The target is the protein annotated as "Predicted gene, 49392", from Euteleostomi.

Target sequence: MMSAAPSPDPSLDNEWKEWKTTFAKAYSLDEERHRRLMWEENKKKIEAHNADYERGKTSFYMGLNQFSDLVDET

Starting nanobody, numbered sequentially along the chain: EVQLVESGGGLVQPGGSLTLSCAASGSISSYKILAWYRQAPGKKRELVAGIYSRVFNAYADSVKGRFTISRDNAKNSVYLQMNSLRAEDTAVYYCAVKGPTDDDDPHWGQGTLVTVSS

Structure prediction before any mutation:
């Protein structure tokens, strides 16, 4: 069978809950899975950038914000 | 053309806090980059903090852990929370927006002075 769509990484559940609390997020039943997957994609991009920052390859570090559950428009 | 007005600058003691505000005359939701820059006397203008593609915040190494950028789209405003201020943070702080494309020139505010002195 073809592979299923990406699934949330359970190891991130606590961080996701804390992020939602921090930014007062409330989602409909249909919406939360999509928002969680976008949030995970953005978190991975930040982690890749911050690894370069730790190696001195960039002069800025990056972090999530209240919109990090949205599609990255870059 | 969008106009940007910074406010909240002033004189503060080392270790103190300030919140800078940047009010835009129109919607900020279409801009790719929202940022705060600063320029100290005799120095080049430098990036302090930015919001990139709505979904990422970026910070200069010199302000790591002390400054927080945020936005409020309903108020067309960008904020800079500055904590644990140091003498080297003394500068004129500028709000800037850029986009929607990489080819667009930034729009700049007039600046607000922050002086950190005992």
């Amino acid at each position: 069978m073809m592979s299923a769509a990406p699934s949330p990484d359970p190891s991130l559940d606590n961080e996701w809950k804390e992020w939602k609390t921090t930014f007062a997020k409330a989602y409909s039943l249909d919406e939360e899975r999509h928002r969680r997957l976008m949030w995970e994609e953005n978190k991975k991009k930040i982690e890749a950038h911050n690894a370069d920052y730790e190696r001195g390859k960039t002069s800025f570090y990056m972090g999530l914000n209240q919109f990090s559950d949205l599609v990255d428009e870059t | 053309e969008v106009q940007l007005v910074e406010s909240g600058g002033g004189l503060v003691q080392p270790g103190g806090s300030l919140t800078l505000s940047c009010a835009a005359s129109g919607s900020i939701s279409s801009y790719k980059i929202l940022a705060w820059y600063r320029q100290a006397p005799g120095k080049k203008r430098e990036l302090v903090a930015g919001i990139y593609s709505r979904v990422f915040n970026a910070y200069a190494d010199s302000v790591k852990g002390r400054f927080t950028i945020s936005r409020d789209n309903a108020k067309n405003s960008v904020y800079l929370q500055m904590n644990s201020l140091r003498a080297e943070d003394t500068a004129v702080y500028y709000c800037a927006v850029k986009g929607p494309t990489d080819d667009d020139d930034p729009h700049w505010g007039q600046g607000t002075l922050v002086t950190v002195s005992s």

All structures and binding outcomes here are computed predictions, untested by experiment.

In the first round, Ile28Leu probably leaves the binder holding the target more tightly, according to the prediction. Neither side chain makes a stable contact with the target from this CDR1 position. Binder Tyr52 now rests against target Met62, so the effect may be indirect, though the contacts do not show how. The mutation is kept, and this design becomes the current lead.

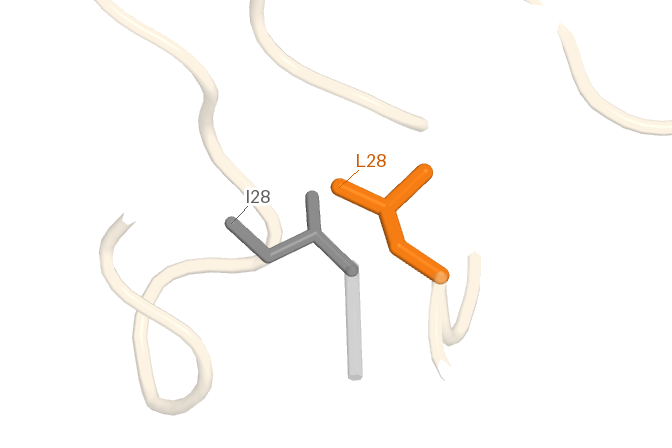
Ile28Leu, with the old side chain in gray and the new one in orange; target residues, blue in close-ups, are too distant to appear here. In every panel, a dashed line is a polar contact in that particular model; a bond that most other predictions lack is treated as absent in the text.

If we introduce Asn57Leu, we see much looser predicted binding. In CDR2, Asn57 pairs its backbone with that of target Gly63, and it both touches and hydrogen-bonds to target Asn65. With leucine, the binder cannot be placed reliably on the target. Leucine is similar in size but has no polar group, which suggests that this site needs a hydrogen-bonding side chain. Asn57 stays.

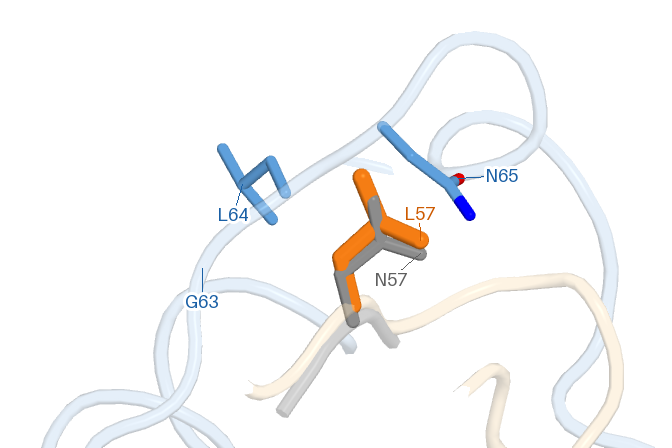
Asn57Leu beside target Gly63, Leu64 and Asn65.

The bottom line on Ser53Tyr is improved predicted binding. The CDR2 serine hydrogen-bonds to target Asp72 and to the backbone of target Glu73. Tyrosine instead lies against target Glu73 and Thr74 and forms a backbone-to-backbone hydrogen bond with Glu73, while neighboring binder Arg54 gains contact with target Phe67. The broad ring plausibly gives the end of the target chain a surface to settle on. Tyr53 joins Leu28 in the current lead.

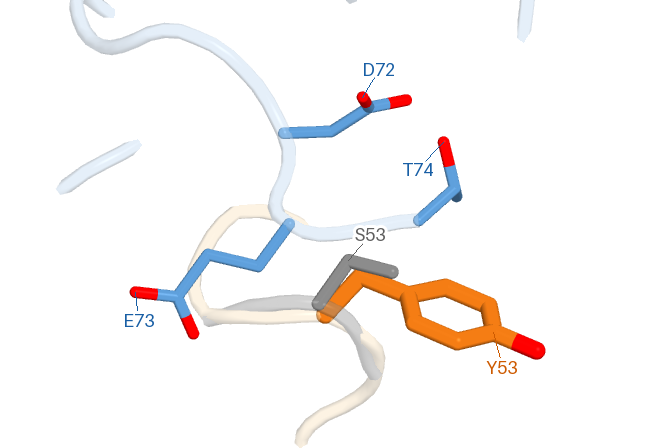
Ser53Tyr beside target Asp72, Glu73 and Thr74.

Against the current lead, Val55Gly is predicted to lose heavily on binding. Val55 of CDR2 nestles among target Asn42, Phe67, Ser68, Leu70 and Asp72, and its backbone hydrogen-bonds to Ser68. The glycine variant yields no dependable bound structure. Removing the side chain probably empties a partly hydrophobic pocket and makes the loop more flexible, and the mutation is dropped.

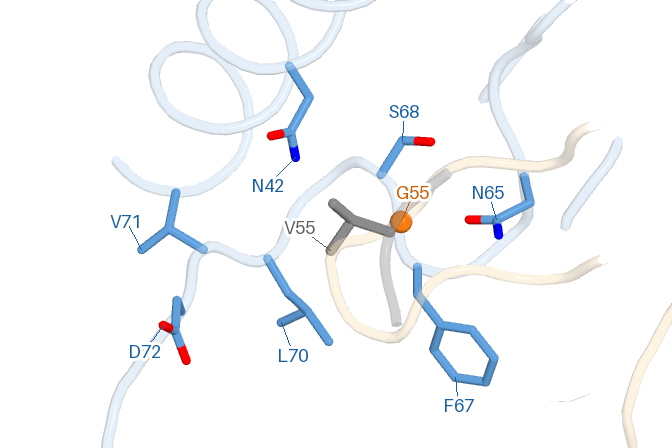
Val55Gly among target residues including Asn42, Phe67, Ser68 and Leu70.

For Tyr59Ile, binding is expected to fall. Both residues pair their backbone with target Tyr61 at this end of CDR2, but only tyrosine also packs against it. The shorter, branched isoleucine seems to preserve the strand pairing without replacing the ring's contact surface. The current lead keeps Tyr59.

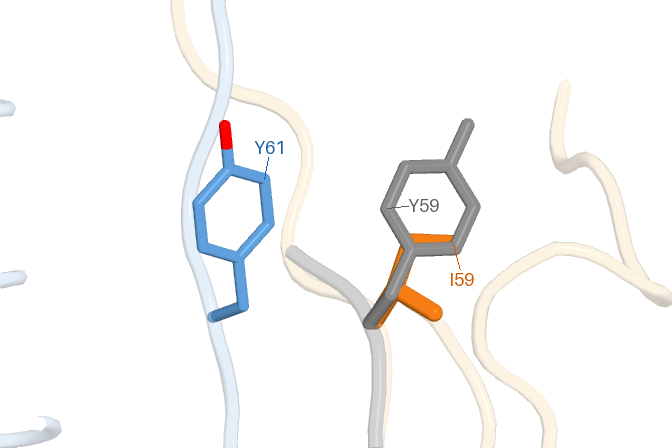
Tyr59Ile beside target Tyr61.

What Ser29Thr does to this binder is leave its predicted affinity about the same. Serine and threonine alike only graze target Glu73 from CDR1, so the added methyl group apparently finds little to gain or disturb. The mutation is not carried forward.

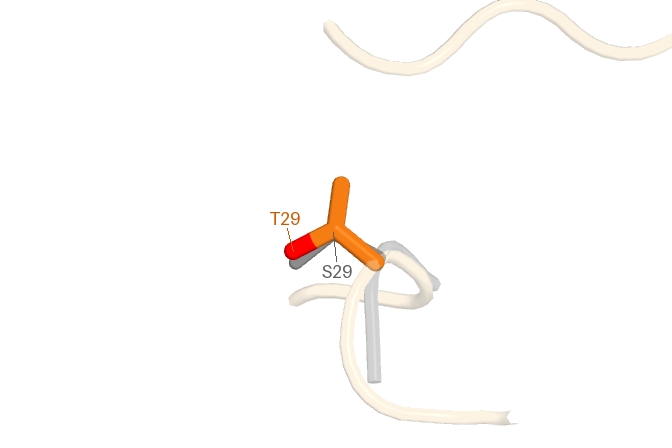
Ser29Thr, with no target residue near enough to be drawn.

Phe56Tyr probably tightens the binder's modelled hold on the target. The CDR2 phenylalanine lies against Asn42, Lys45 and Ile46 of a target helix, and also against target Met62 and Asp72. Tyrosine keeps these contacts, apart from Met62, and adds hydrogen bonds to Asn42 and Asp72. The likely lesson is that a well-seated ring can profit from a hydroxyl when polar partners lie within reach. The current lead now carries Leu28, Tyr53 and Tyr56.

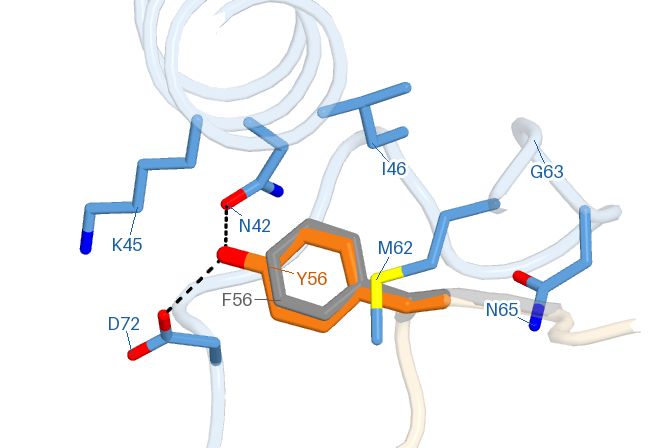
Phe56Tyr among target residues including Asn42, Lys45, Ile46 and Asp72.

If we introduce Tyr56Val, the computed binding becomes far looser. Valine touches target Ile46 and Met62, but gives up the hydrogen bonds and packing with target Asn42 and Asp72, along with the contact to Lys45. Binder Val55 also loses its packing against target Ser68, as does binder Ala58 against target Met62. Hydrophobic character alone appears insufficient without the reach of a ring, and Tyr56 is retained.

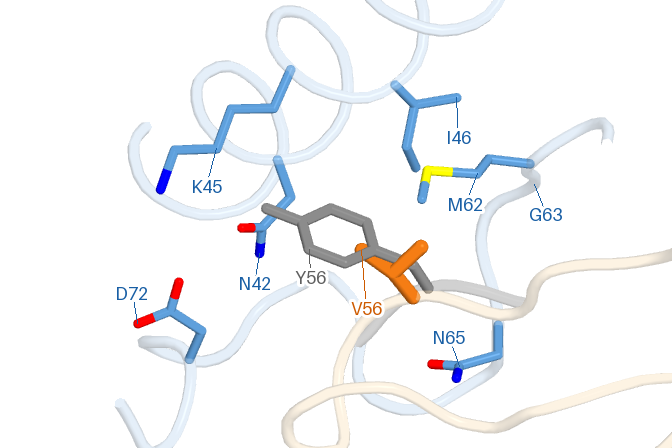
Tyr56Val among target residues including Asn42, Ile46, Met62 and Asp72.

The predicted verdict on Tyr56Ser is much poorer binding. Of the tyrosine's partners, serine keeps only target Ile46, and binder Ala58 again parts from target Met62. Serine has a hydroxyl too, but presumably holds it too near the backbone to reach target Asn42 and Asp72, while offering little surface for packing. The current lead stands.

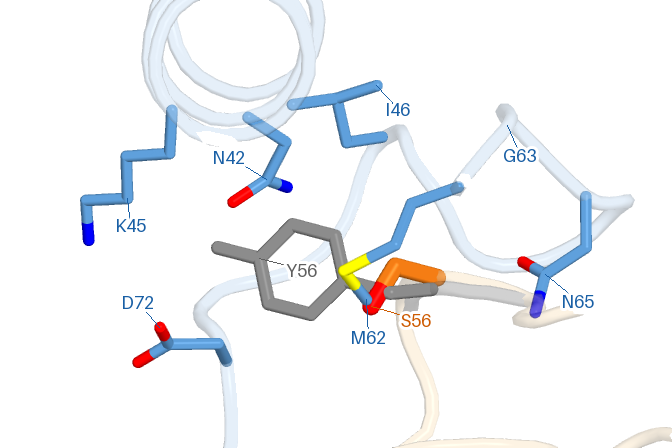
Tyr56Ser among target residues including Asn42, Lys45, Ile46 and Asp72.

Set against the current lead, Ile51Ala likely loses on modelled binding, and by a wide margin. Ile51 of CDR2 only brushes target Asn65, and alanine has no stable target contact. Binder Ala58 also loses touch with target Met62. So faint a direct contact hardly explains so large a loss, and isoleucine may instead support the shape of CDR2 from within the nanobody. Ile51 stays.

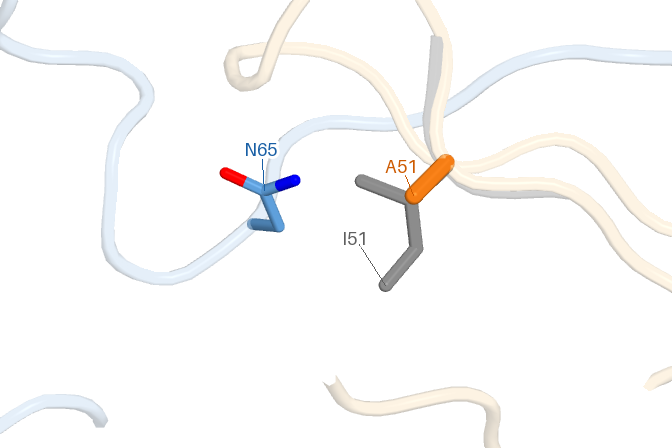
Ile51Ala beside target Asn65.

For Arg54Phe, the calculation expects binding to fall. Phenylalanine preserves this CDR2 residue's backbone hydrogen bond to target Asn65 and its packing against target Phe67 and Leu70. It loses the salt bridge and packing with target Glu73 and the hydrogen bond to the backbone of target Val71. Binder Tyr53 also loses its backbone pairing with Glu73. A ring can apparently stand in for arginine's hydrocarbon stem but not for its charged tip, and the mutation is set aside.

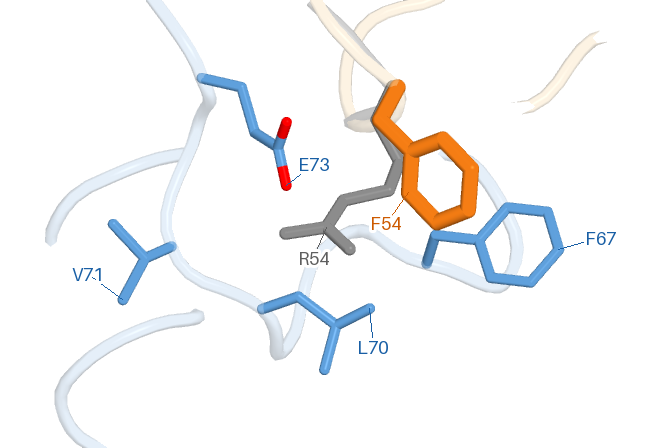
Arg54Phe beside target Phe67, Leu70, Val71 and Glu73.

The effect of Val55Glu on this binder is to lower its predicted affinity sharply. No trustworthy bound arrangement emerges, so the explanation must be inferred from valine's surroundings. Glutamate would bring a longer, charged side chain up to hydrophobic target Phe67 and Leu70, with acidic target Asp72 nearby. Together with the glycine round, this points to a site suited to compact nonpolar bulk. Val55 remains.

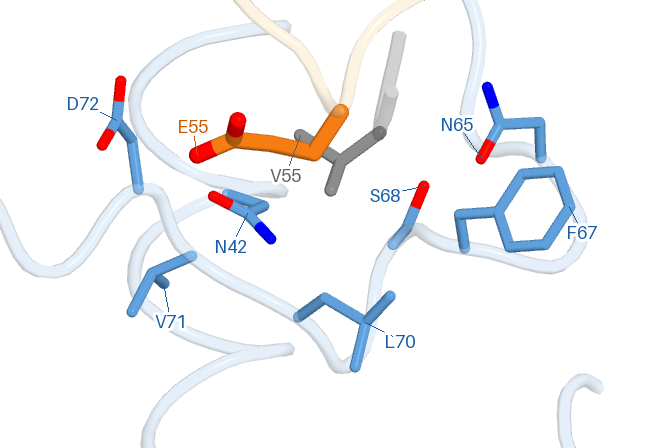
Val55Glu among target residues including Phe67, Leu70 and Asp72.

Asn57Asp probably leaves the binder attached about as tightly as before, by the prediction. Aspartate reproduces the backbone pairing with target Gly63 and both the hydrogen bond and the packing with target Asn65. Unlike leucine, it shares asparagine's ability to accept a hydrogen bond, which may be why it is tolerated. With no clear gain, the current lead keeps Asn57.

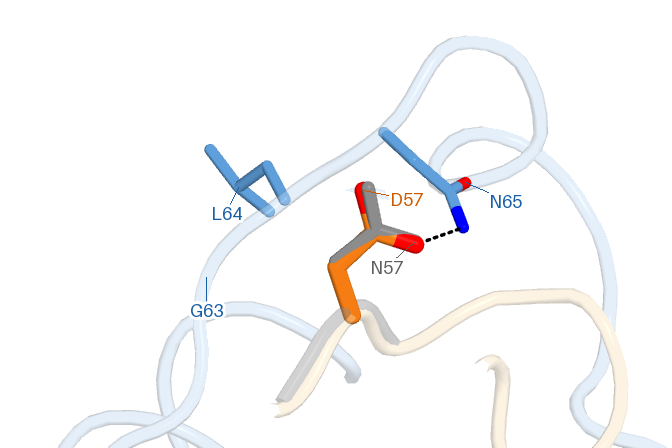
Asn57Asp beside target Gly63, Leu64 and Asn65.

If we introduce Ile51Ser, we can expect far looser binding. Serine skims target Asn65 much as isoleucine does, yet binder Ala58 comes away from target Met62, as in the Ile51Ala round. Because the marginal direct contact survives, the loss more plausibly reflects missing hydrophobic bulk beneath the loop. The mutation is discarded.

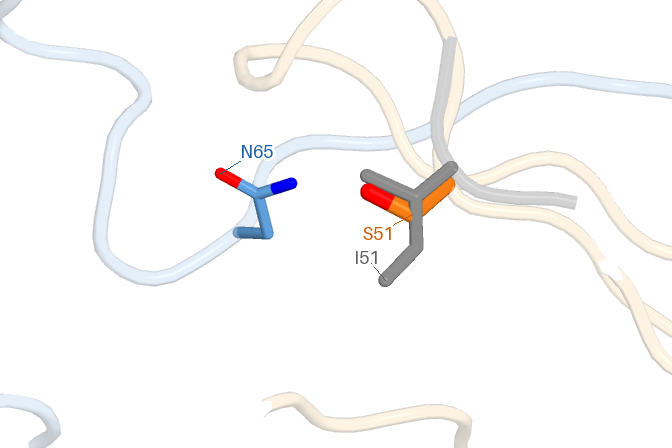
Ile51Ser beside target Asn65.

The upshot of Tyr53Met is poorer predicted binding. Methionine still touches target Thr74 and picks up target Asp72, but it lacks tyrosine's packing and backbone hydrogen bond with target Glu73. A flexible chain may hold this stretch of the target in register less well than a flat ring does. The binder keeps Tyr53.

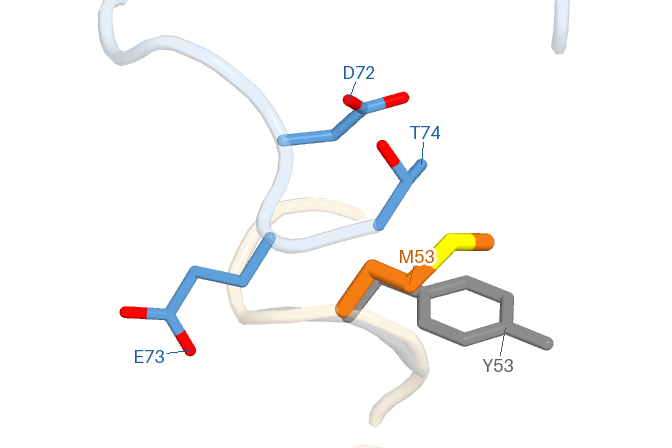
Tyr53Met beside target Asp72, Glu73 and Thr74.

Compared with the current lead, Tyr53Glu is expected to lose badly on binding. Where tyrosine lies along target Glu73 and Thr74, the glutamate variant cannot be positioned with any certainty. Beyond the loss of the ring, repulsion from target Asp72 and Glu73 is a reasonable explanation. The current lead is unchanged.

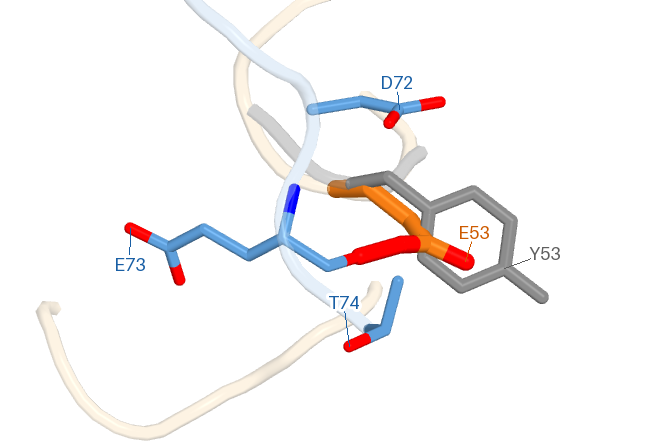
Tyr53Glu beside target Asp72, Glu73 and Thr74.

For Ile51Thr, binding is predicted to fall steeply. Isoleucine's glancing contact with target Asn65 offers little explanation, and the variant gives no reliable complex to inspect. Threonine branches at the same carbon as isoleucine but is smaller and polar, so branching alone seems insufficient. As with alanine and serine, weaker internal packing would fit the result. Ile51 is retained.

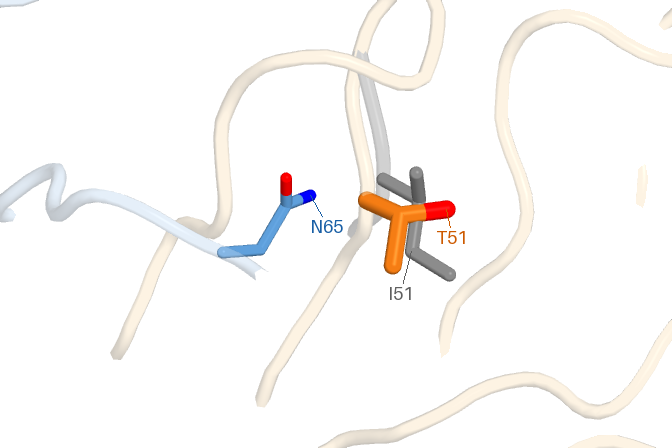
Ile51Thr beside target Asn65.

What Tyr53Ser does to this binder is greatly reduce its predicted affinity. Restoring the original serine brings back the hydrogen bond to target Asp72 but removes tyrosine's contacts with target Glu73 and Thr74. Binder Arg54 loses its packing against target Phe67, and a new contact between binder Lys32 and target Thr74 evidently does not compensate. The reversal suggests that the ring at binder position 53 still matters with Tyr56 present, and the mutation is rejected.

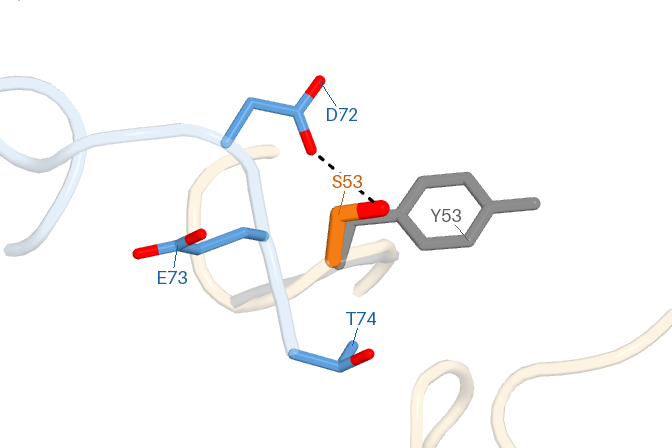
Tyr53Ser beside target Asp72, Glu73 and Thr74.

The best design overall combines Ile28Leu, Ser53Tyr and Phe56Tyr. It is predicted to bind far better than the starting nanobody, and its interface is modelled with confidence.

Final sequence: EVQLVESGGGLVQPGGSLTLSCAASGSLSSYKILAWYRQAPGKKRELVAGIYYRVYNAYADSVKGRFTISRDNAKNSVYLQMNSLRAEDTAVYYCAVKGPTDDDDPHWGQGTLVTVSS

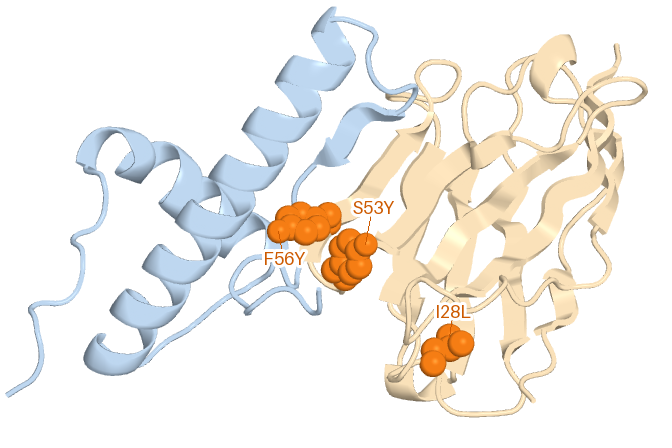
The final complex, with the target in pale blue, the binder in pale orange and the side chains from Ile28Leu, Ser53Tyr and Phe56Tyr as orange spheres.

The predictions favor a binder whose CDR2 carries the interface, pairing its backbone with the target strand at Tyr61 and Gly63 while its side chains engage the helix and the terminal loop. At binder position 53 they prefer tyrosine, lying along target Glu73 and Thr74. At 54 they prefer arginine, which combines packing with a salt bridge to target Glu73, and at 55 a compact hydrophobe, valine, beside target Phe67 and Leu70. Binder position 56 does best with a ring against the helix, especially tyrosine with its hydrogen bonds to target Asn42 and Asp72. Position 57 suits a small hydrogen-bond acceptor, either asparagine or aspartate.

Around this core, the predictions favor isoleucine at binder position 51, probably as internal support. They also favor tyrosine over isoleucine at 59, although only its backbone pairing persists in the final complex. In CDR1, leucine is preferred at 28 for reasons the contacts leave unclear, while 29 accepts serine or threonine. The changes to avoid, on this computed evidence, are shrinking binder positions 51, 55 or 56, giving up the ring at 53, placing glutamate at 53 or 55 near the target's acidic tail, and trading the polar groups at 54 or 57 for plain hydrocarbon.